# An antibody Fv against a DHHA1 domain-containing protein

The surface covered by this antibody Fv lies on a DHHA1 domain-containing protein from Chloroflexota. It takes in a loop with an exposed leucine and an aspartate, the helix that follows, a second loop bearing histidine, lysine and proline, and the C-terminal end. All structures and binding changes described here were computed, and none was measured in the lab.

Target sequence: MKHFSIGARDYQKWNGRLIWTTLSLEDRHKIGYPGRDDADLVNVLSSVEDMDVCVIFIEQSDGTVKVSWRAKLGFDVSAVAIQFEGGGHKPAAGATIQGQLDSVKEDVLKATRKLL

Starting design: VH: EVKLEESGGGLVQPGGSMKLSCVASRFNFSTSTMNWVRQSPEKGLEWVAQIESKAYNYATHYAESVKGRFTISRDDSKSSVYLQMNNLRAEDTGIYYCTGPDFLNWGQGTLVTVSA VL: DIVMTQAAPSVPVTPGESVSISCRSSKSLLDDYGYNELYWFLQRPGQSPQLLIYRASNRLSGVPDRFSGSGSGTAFTLRISRVEAEDVGVYYCMQLYEVPYTFGAGTKLELK

Predicted starting complex, target first:
């Protein structure tokens, strides 16, 4: 929560159009993040001007990564989420992906960049 | 900036056929749902057909008034969407617009006139 | 099919006045994700429709702040404060809740 409030600036960018952030198990323990709910994180990141798509990666203790996408008008993030057996609708989608955080991040970002 | 350019309109007799084309540029065509919308003085704006992206297996949807007579298709390698119109009727007369996802982007339209 | 009703076919206005344009739907447009799938378009004479407001209340980038959208469910309003001459044209509401997507009949904004 503390890191998230300050962490509105703790994100990475690609091409000025795609932003993302990660929340590892260590990060969640360190800042006392109480739940699996990513709605507040996604809403803050999606409010950043000058981006088209945002992605949040939340590492889970069961060896999966919970991934959330949001998009501005004209982009369909559910089309990416479907590739990872997730779903949703055009401005907002999610998936739970088996794998290590860095590997999942690499695969998801590669697929997500194709929207742009 | 995004550009959608329709072509293929003209004068056609009732019962005739015509194929409209729309070429997109500077646009994520292959991941985007595409639509045709027509406009006439009698009926105003009327959504005609939609074709979804590859992620949705190119699923198609039609207004009841054109079902069975019109076929929407796409060629992602050419960033193009098409509308094959068969068994045309006077009530099909109008300006036909190509539109992108969320109807954010519109072409300038191509006029179709069905008249004896 | 969802019927979109714009009760007023035209609205006369003096420049500088504020106006509201109403749109009603035959079915709630509030989707499972909390979005009202109601869109407002302006068509100026000789031009293609252009999007102004998406998901009931969100102004598209580049649209002047004198345009605002409100409403939820089945009743929606487009407000134009301090109308300018370039605001004349036909305003359409459209639902994107489900296929077939449907438009209202339009409301023409005219200078007195």
């Amino acid at each position: 929560m503390k890191h998230f409030s300050i962490g509105a600036r703790d994100y990475q960018k690609w091409n000025g159009r795609l932003i993302w952030t990660t929340l590892s198990l260590e990060d969640r323990h360190k800042i006392g993040y109480p739940g699996r709910d990513d709605a507040d994180l996604v809403n803050v990141l999606s409010s950043v001007e000058d981006m088209d798509v945002c992605v949040i990666f939340i590492e889970q203790s069961d060896g999966t990564v919970k991934v959330s996408w949001r998009a501005k008008l004209g982009f369909d993030v559910s089309a990416v989420a479907i590739q990872f057996e997730g779903g949703g609708h055009k401005p907002a989608a999610g998936a739970t992906i088996q794998g290590q955080l860095d590997s999942v991040k690499e695969d998801v970002l590669k697929a997500t960049r194709k929207l742009l | 900036e995004v550009k959608l350019e329709e072509s293929g309109g003209g004068l056609v007799q009732p019962g005739g056929s015509m194929k409209l084309s729309c070429v997109a540029s500077r646009f994520n065509f292959s991941t985007s749902t595409m639509n045709w919308v027509r406009q006439s003085p009698e009926k105003g704006l009327e959504w005609v057909a939609q074709i979804e992206s590859k992620a949705y297996n190119y699923a198609t949807h039609y207004a009841e008034s054109v079902k069975g007579r019109f076929t929407i298709s796409r060629d992602d390698s050419k960033s193009s969407v098409y509308l094959q119109m068969n068994n045309l009727r006077a009530e099909d007369t109008g300006i036909y617009y190509c539109t992108g996802p969320d109807f954010l982007n519109w072409g300038q339209g191509t006029l179709v006139t069905v008249s004896a | 099919d969802i019927v979109m009703t714009q009760a007023a076919p035209s609205v006369p206005v003096t420049p500088g006045e504020s106006v509201s344009i109403s749109c009603r739907s035959s079915k709630s447009l509030l989707d499972d994700y909390g979005y009202n799938e109601l869109y407002w378009f302006l068509q100026r004479p000789g031009q293609s429709p252009q999007l102004l407001i998406y998901r009931a209340s969100n102004r598209l980038s580049g649209v002047p702040d004198r345009f605002s959208g409100s409403g939820s469910g089945t009743a929606f309003t487009l407000r134009i404060s301090r109308v300018e001459a370039e605001d004349v044209g036909v305003y359409y509401c459209m639902q994107l809740y489900e296929v077939p997507y449907t438009f209202g009949a339009g409301t023409k904004l005219e200078l007195k």

Binder residues are labelled VH or VL and numbered sequentially along each chain, without an antibody numbering scheme. Residues with no chain label belong to the target. Each step was made on the current lead, the best design up to that point.

## The C-terminal end and Leu73

Step 1 was VH Asn28Ser + VH Leu104Ile. In CDR-H1, VH Asn28 had rested against Leu115 and Leu116, while VH Leu104 in CDR-H3 touched Leu73. The takeaway for this pair was that predicted binding improved, and it became the current lead.

VH Ser28 kept both leucine contacts and added a hydrogen bond to the Lys114 backbone, and VH Ile104 stayed on Leu73. Elsewhere, VH Asp102 gained a salt bridge to Lys90, while VL Tyr33 lost its packing against Gly88. A short hydroxyl side chain may suit the exposed backbone at the end of a helix, though either substitution could have supplied the gain.

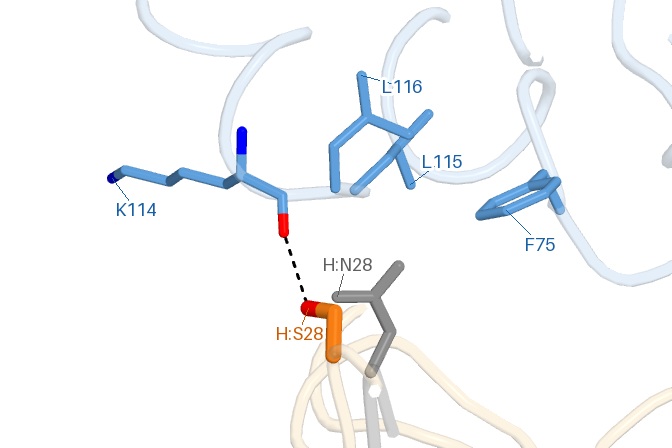
VH Asn28Ser beside Lys114, Leu115 and Leu116, with the old side chain in gray, the new one in orange and target residues in blue. Each close-up shows one of several predicted models, with close polar atoms joined by dashes; the text follows the consensus of the predictions, so the two can differ.

## The Leu73–Ile82 stretch and neighboring His89

Step 2 combined VH Tyr56Phe + VL Tyr33Pro. VH Tyr56, in CDR-H2, had hydrogen-bonded to Asp76 and Ser78 and packed against Asp76, Ala79 and Ile82. VL Tyr33, in CDR-L1, lay against His89. In this binder, the pair reduced predicted binding and was dropped.

VH Phe56 still touched Asp76 and Ala79 but lost the hydrogen bonds and the Ile82 contact. VL Pro33 kept His89, although nearby VL Tyr35 lost it. The missing hydroxyl was a plausible cause, and proline may also have altered the light-chain loop.

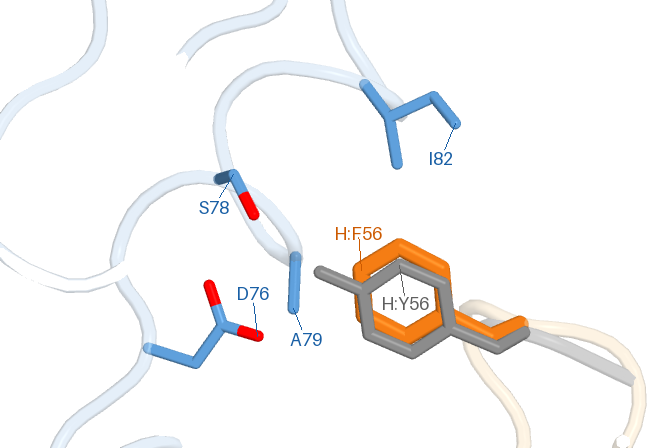
VH Tyr56Phe with Asp76, Ser78, Ala79 and Ile82.

Step 3 introduced VH Asp102Val + VL Tyr54Ser. VH Asp102 had touched Leu73 and Gly74, hydrogen-bonded to the Gly74 backbone and paired with Lys90. VL Tyr54, a framework residue, packed against Leu73. By the prediction, these substitutions strongly disfavored complex formation, so the lead stood.

The variant could not be placed reliably on the target. Valine has no charge to offer Lys90 and no side-chain hydrogen-bonding group, which could explain the loss, but its effect was not separated from that of the serine.

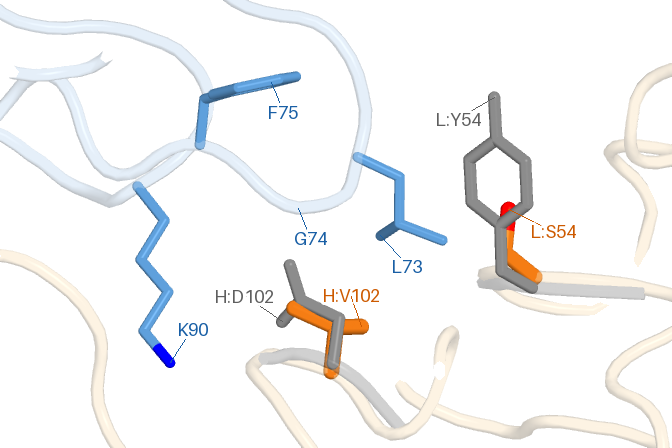
VH Asp102Val + VL Tyr54Ser laid onto the earlier pose, near Leu73, Gly74 and Lys90.

Step 4, VH Tyr56Trp + VL Tyr54Asn, replaced the tyrosine spanning Asp76 to Ile82 and the one on Leu73. Predicted binding deteriorated sharply, and neither substitution was kept.

No dependable pose emerged. Tryptophan is aromatic but bulkier, with its hydrogen-bond donor in a different place, so it may have been unable to serve Asp76 and Ser78 as tyrosine did.

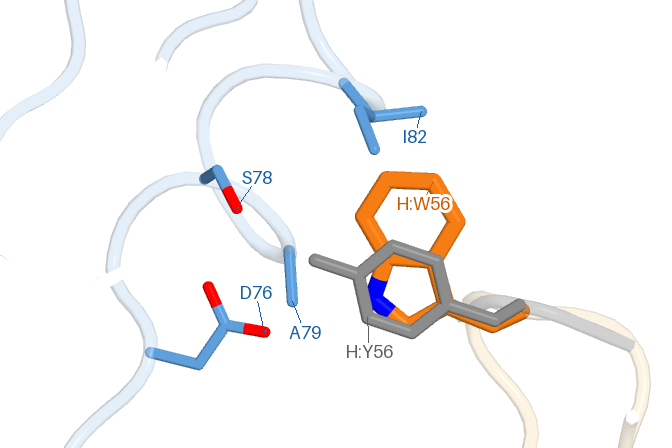
VH Tyr56Trp laid onto the earlier pose, beside Asp76, Ser78, Ala79 and Ile82.

Step 5 paired VH Tyr56Lys + VH Asp102Ile, changing the residues that hydrogen-bonded to Asp76 and Ser78 and reached Gly74 and Lys90. This pair greatly reduced modelled binding and was set aside.

The binding geometry was again uncertain. Losing both polar anchors together was a likely reason, and isoleucine, like valine, could not pair with Lys90.

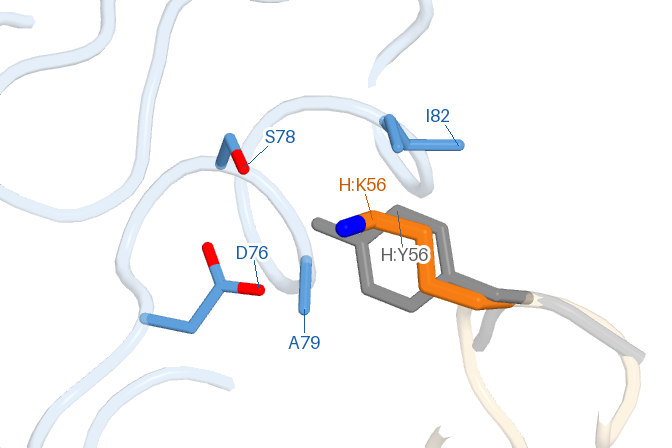
VH Tyr56Lys laid onto the earlier pose, with Asp76, Ser78, Ala79 and Ile82.

Step 6 was VH Tyr56Lys + VL Tyr33Asp, at the tyrosines facing the Asp76 patch and His89, respectively. The combination was predicted to disfavor complex formation, leaving the lead unchanged.

VH Lys56 formed a salt bridge with Asp76 but gave up Ser78, Ala79 and Ile82. VL Asp33 touched and hydrogen-bonded to His89, while VL Tyr35 lost that residue. The new polar contacts apparently did not repay the lost ones. Because this VH Lys56 variant retained a pose, VH Asp102Ile probably contributed to the larger drop in step 5.

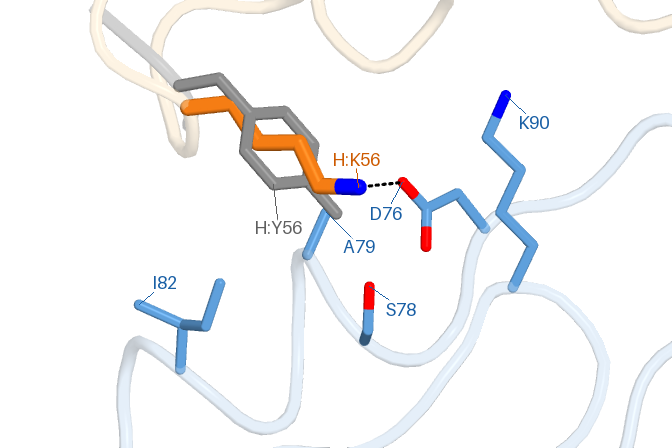
VH Tyr56Lys with Asp76, Ser78, Ala79, Ile82 and Lys90.

Step 7 tried VH Tyr56Asn + VL Tyr33Lys at the same sites, opposite Asp76 and His89. The computed takeaway was that binding deteriorated greatly, and the pair was discarded.

There was no trustworthy pose to inspect. Asparagine was probably too short to reproduce the reach of VH Tyr56, and lysine may have been unwelcome near His89 and positively charged Lys90.

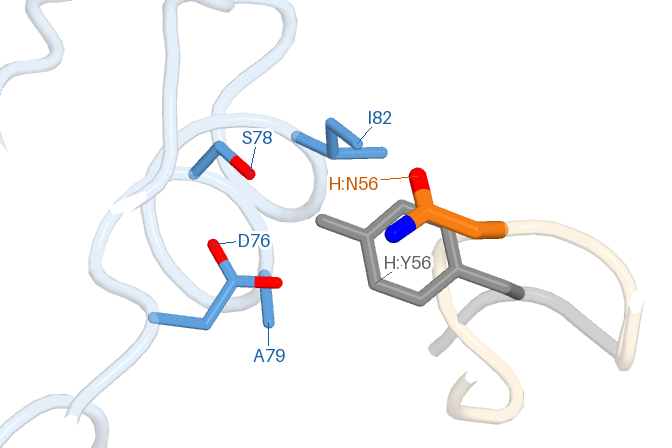
VH Tyr56Asn near Asp76, Ser78, Ala79 and Ile82.

## The flanks at Leu115 and His89–Pro91

Step 8 made VH Thr31Glu + VL Tyr33Gln. VH Thr31, in CDR-H1, had nestled against Lys114 and Leu115, and VL Tyr33 against His89. In this binder, the substitutions cut predicted binding heavily and were not retained.

The complex was too uncertain to interpret. Glutamate might have been expected to suit Lys114, but it could also have put a long, charged side chain against nonpolar Leu115. Glutamine, meanwhile, removed the ring beside His89.

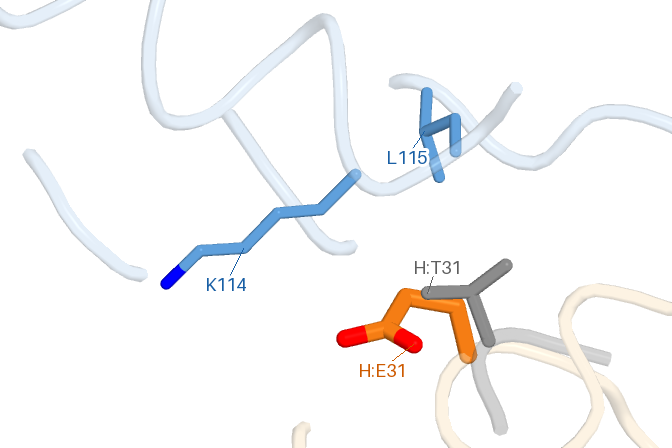
VH Thr31Glu next to Lys114 and Leu115.

Step 9 combined VL Tyr39Asn + VL Arg55Pro. VL Tyr39 in CDR-L1 had only grazed Leu73, and VL Arg55 in CDR-L2 had brushed Leu73 and Pro91. The pair was computed to disfavor complex formation strongly, so the lead remained.

No reliable pose was found, and such light contacts did not explain so large a loss. Proline may have distorted CDR-L2, or the tyrosine may have supported the surrounding loops.

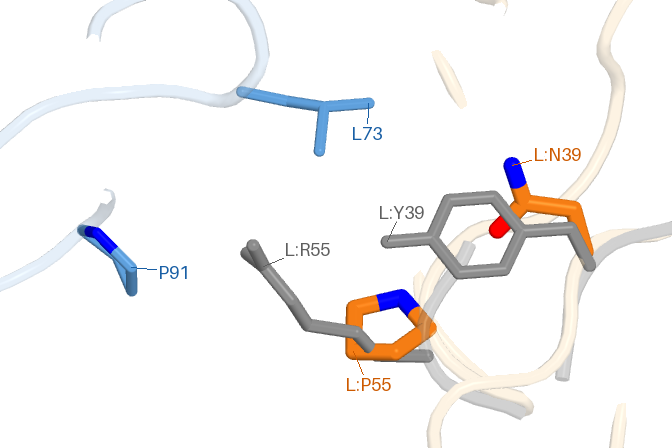
VL Tyr39Asn + VL Arg55Pro laid onto the earlier pose, near Leu73 and Pro91.

Step 10 introduced VL Tyr35Leu + VL Tyr54Gly. VL Tyr35, in CDR-L1, had covered His89 and Pro91, and VL Tyr54 had lain on Leu73. Here predicted binding improved, and the variant became the current lead.

VL Leu35 kept His89 and Pro91. VL Gly54 hardly reached Leu73, but VL Arg55 now packed against it. Across the interface, VH Ser28 traded its packing on Leu116 for hydrogen bonds to the Leu115 and Leu116 backbone. The smaller residues may have let the Fv settle differently. The ring at VL 54 was evidently dispensable here, which pointed suspicion toward the VH substitutions in steps 3 and 4, although serine and asparagine need not behave like glycine.

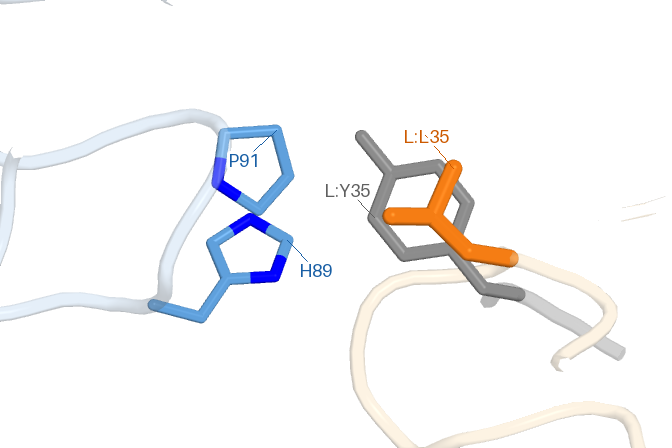
VL Tyr35Leu against His89 and Pro91.

Step 11 was VH Ala55Ser + VL Leu35Tyr. VH Ala55, in CDR-H2, had touched Ala79, and VL Leu35 sat on His89 and Pro91. These substitutions reduced modelled binding and were not carried forward.

VH Ser55 kept Ala79 and hydrogen-bonded to its backbone, VL Tyr35 touched the same residues as leucine had, and VH Ser28 gained packing on Leu115. These contacts did not explain the decline. The result was consistent with a preference for leucine at VL 35, but the cost of dehydrating the serine could also have mattered.

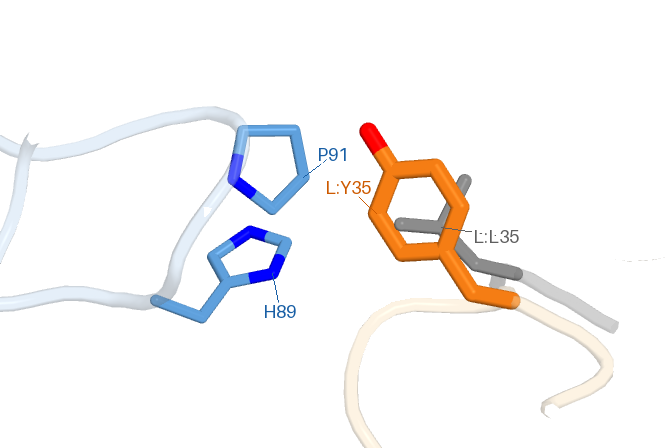
VL Leu35Tyr with His89 and Pro91.

## The Gly74 loop and its surroundings

Step 12 paired VH Pro101Ile + VL Asn58Asp. VH Pro101, in CDR-H3, had touched only Gly74, and VL Asn58, in CDR-L2, lay against Leu73. The pair was predicted to favor complex formation and became the current lead.

VH Ile101 extended over Gly74, Phe75, Asp76 and Lys90, while VL Asp58 simply kept Leu73. Better filling of the space between the target loops was the more visible explanation, though the added negative charge may also have helped.

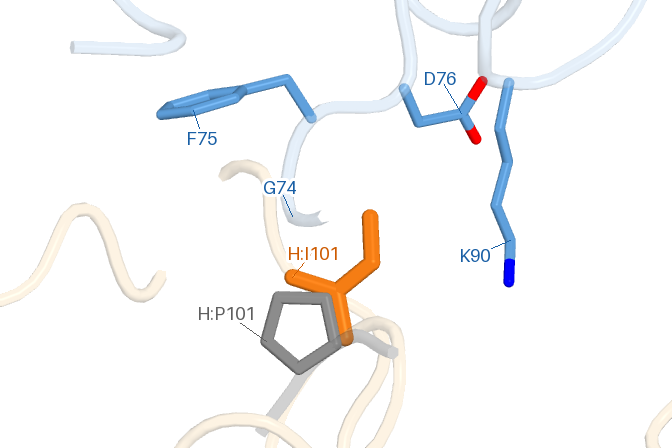
VH Pro101Ile among Gly74, Phe75, Asp76 and Lys90.

Step 13 made VH Ser28Arg + VL Gly54Gln. VH Ser28 had hydrogen-bonded to the Leu115 and Leu116 backbone, and VL Gly54 sat at the fringe of Leu73. The predicted result was a steep deterioration in binding, and the lead was kept.

The variant had no well-defined pose. Arginine may have been too long for the close backbone contact and poorly suited to the neighborhood of Arg113 and Lys114. Glutamine also put bulk back at VL 54.

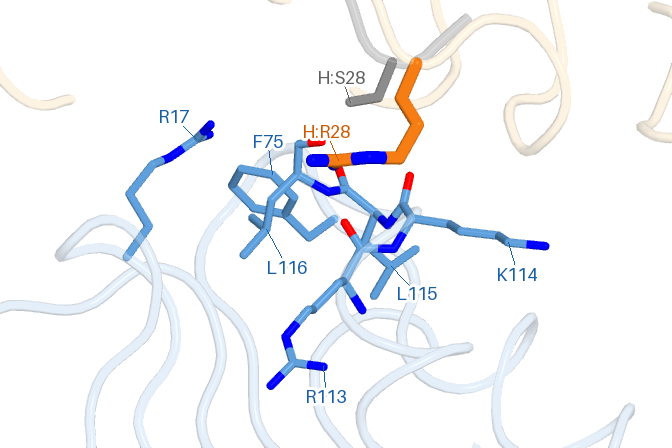
VH Ser28Arg laid onto the earlier pose, near Arg17, Arg113, Lys114, Leu115 and Leu116.

Step 14 combined VH Ala55Tyr + VL Arg55Gln. The alanine had touched Ala79, and the arginine Leu73 and Pro91. In this binder, the pair lowered predicted binding and was dropped.

VH Tyr55 kept Ala79 and reached Gln83 with packing and a hydrogen bond, while VL Gln55 kept Leu73 but lost Pro91. VH Thr31 also lost packing on Lys114, VL Tyr33 a hydrogen bond to the Gly88 backbone, and VL Leu35 its His89 contact. The local gain seemed to have come at the expense of fit on both flanks.

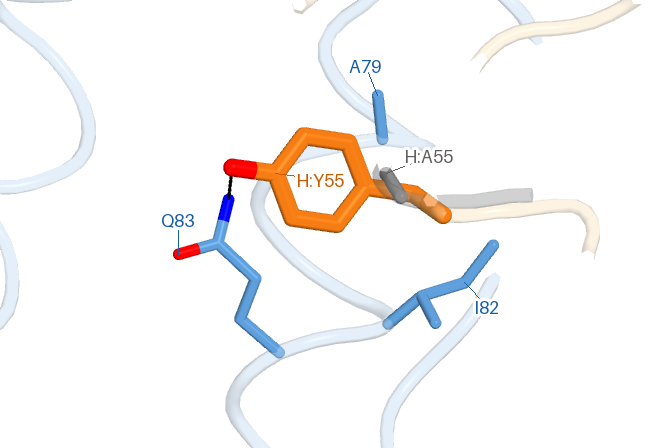
VH Ala55Tyr beside Ala79, Ile82 and Gln83.

## What this surface wants from a binder

The best design was the lead from step 12, carrying VH Asn28Ser + Pro101Ile + Leu104Ile and VL Tyr35Leu + Tyr54Gly + Asn58Asp. Its predicted binding was far better than that of the starting design, and its interface was modelled with confidence.

Final design: VH: EVKLEESGGGLVQPGGSMKLSCVASRFSFSTSTMNWVRQSPEKGLEWVAQIESKAYNYATHYAESVKGRFTISRDDSKSSVYLQMNNLRAEDTGIYYCTGIDFINWGQGTLVTVSA VL: DIVMTQAAPSVPVTPGESVSISCRSSKSLLDDYGLNELYWFLQRPGQSPQLLIGRASDRLSGVPDRFSGSGSGTAFTLRISRVEAEDVGVYYCMQLYEVPYTFGAGTKLELK

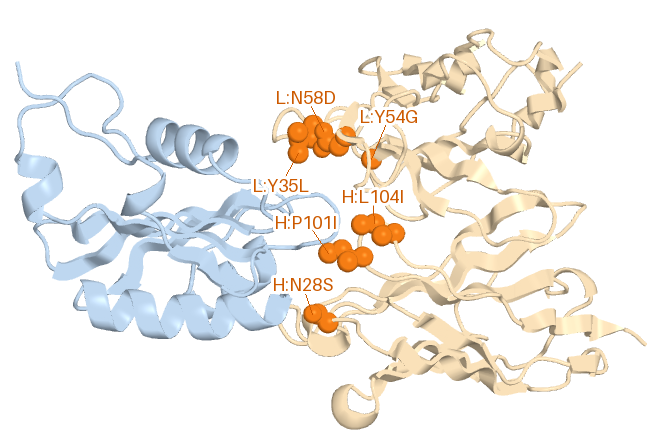
The final complex, with the target in pale blue, the binder in pale orange and side chains that differ from the start as orange spheres.

Substitutions always came in pairs, so single-position preferences remained inferences. At the center, the predictions favored tyrosine at VH 56, with its hydroxyl toward Asp76 and Ser78 and its ring along Ala79 and Ile82. They also favored aspartate at VH 102 for Lys90 and the Gly74 backbone, and a branched hydrophobic residue at VH 101 between the loops.

At the C-terminal end, the favored residues were small and hydroxyl-bearing: VH Ser28 and VH Thr31. The His89–Pro91 loop was best served by VL Tyr33 and VL Leu35. Leu73 was surrounded by VH Ile104, VL Tyr39, VL Arg55 and VL Asp58, with glycine at VL 54.

The predictions argued against replacing VH Tyr56 or VL Tyr33, putting hydrophobic residues at VH 102, and placing long charged side chains at VH 28 or VH 31. They also disfavored the variants that introduced proline into the light-chain loops, enlarged VH Ala55 or removed VL Arg55, even when a new hydrogen bond appeared.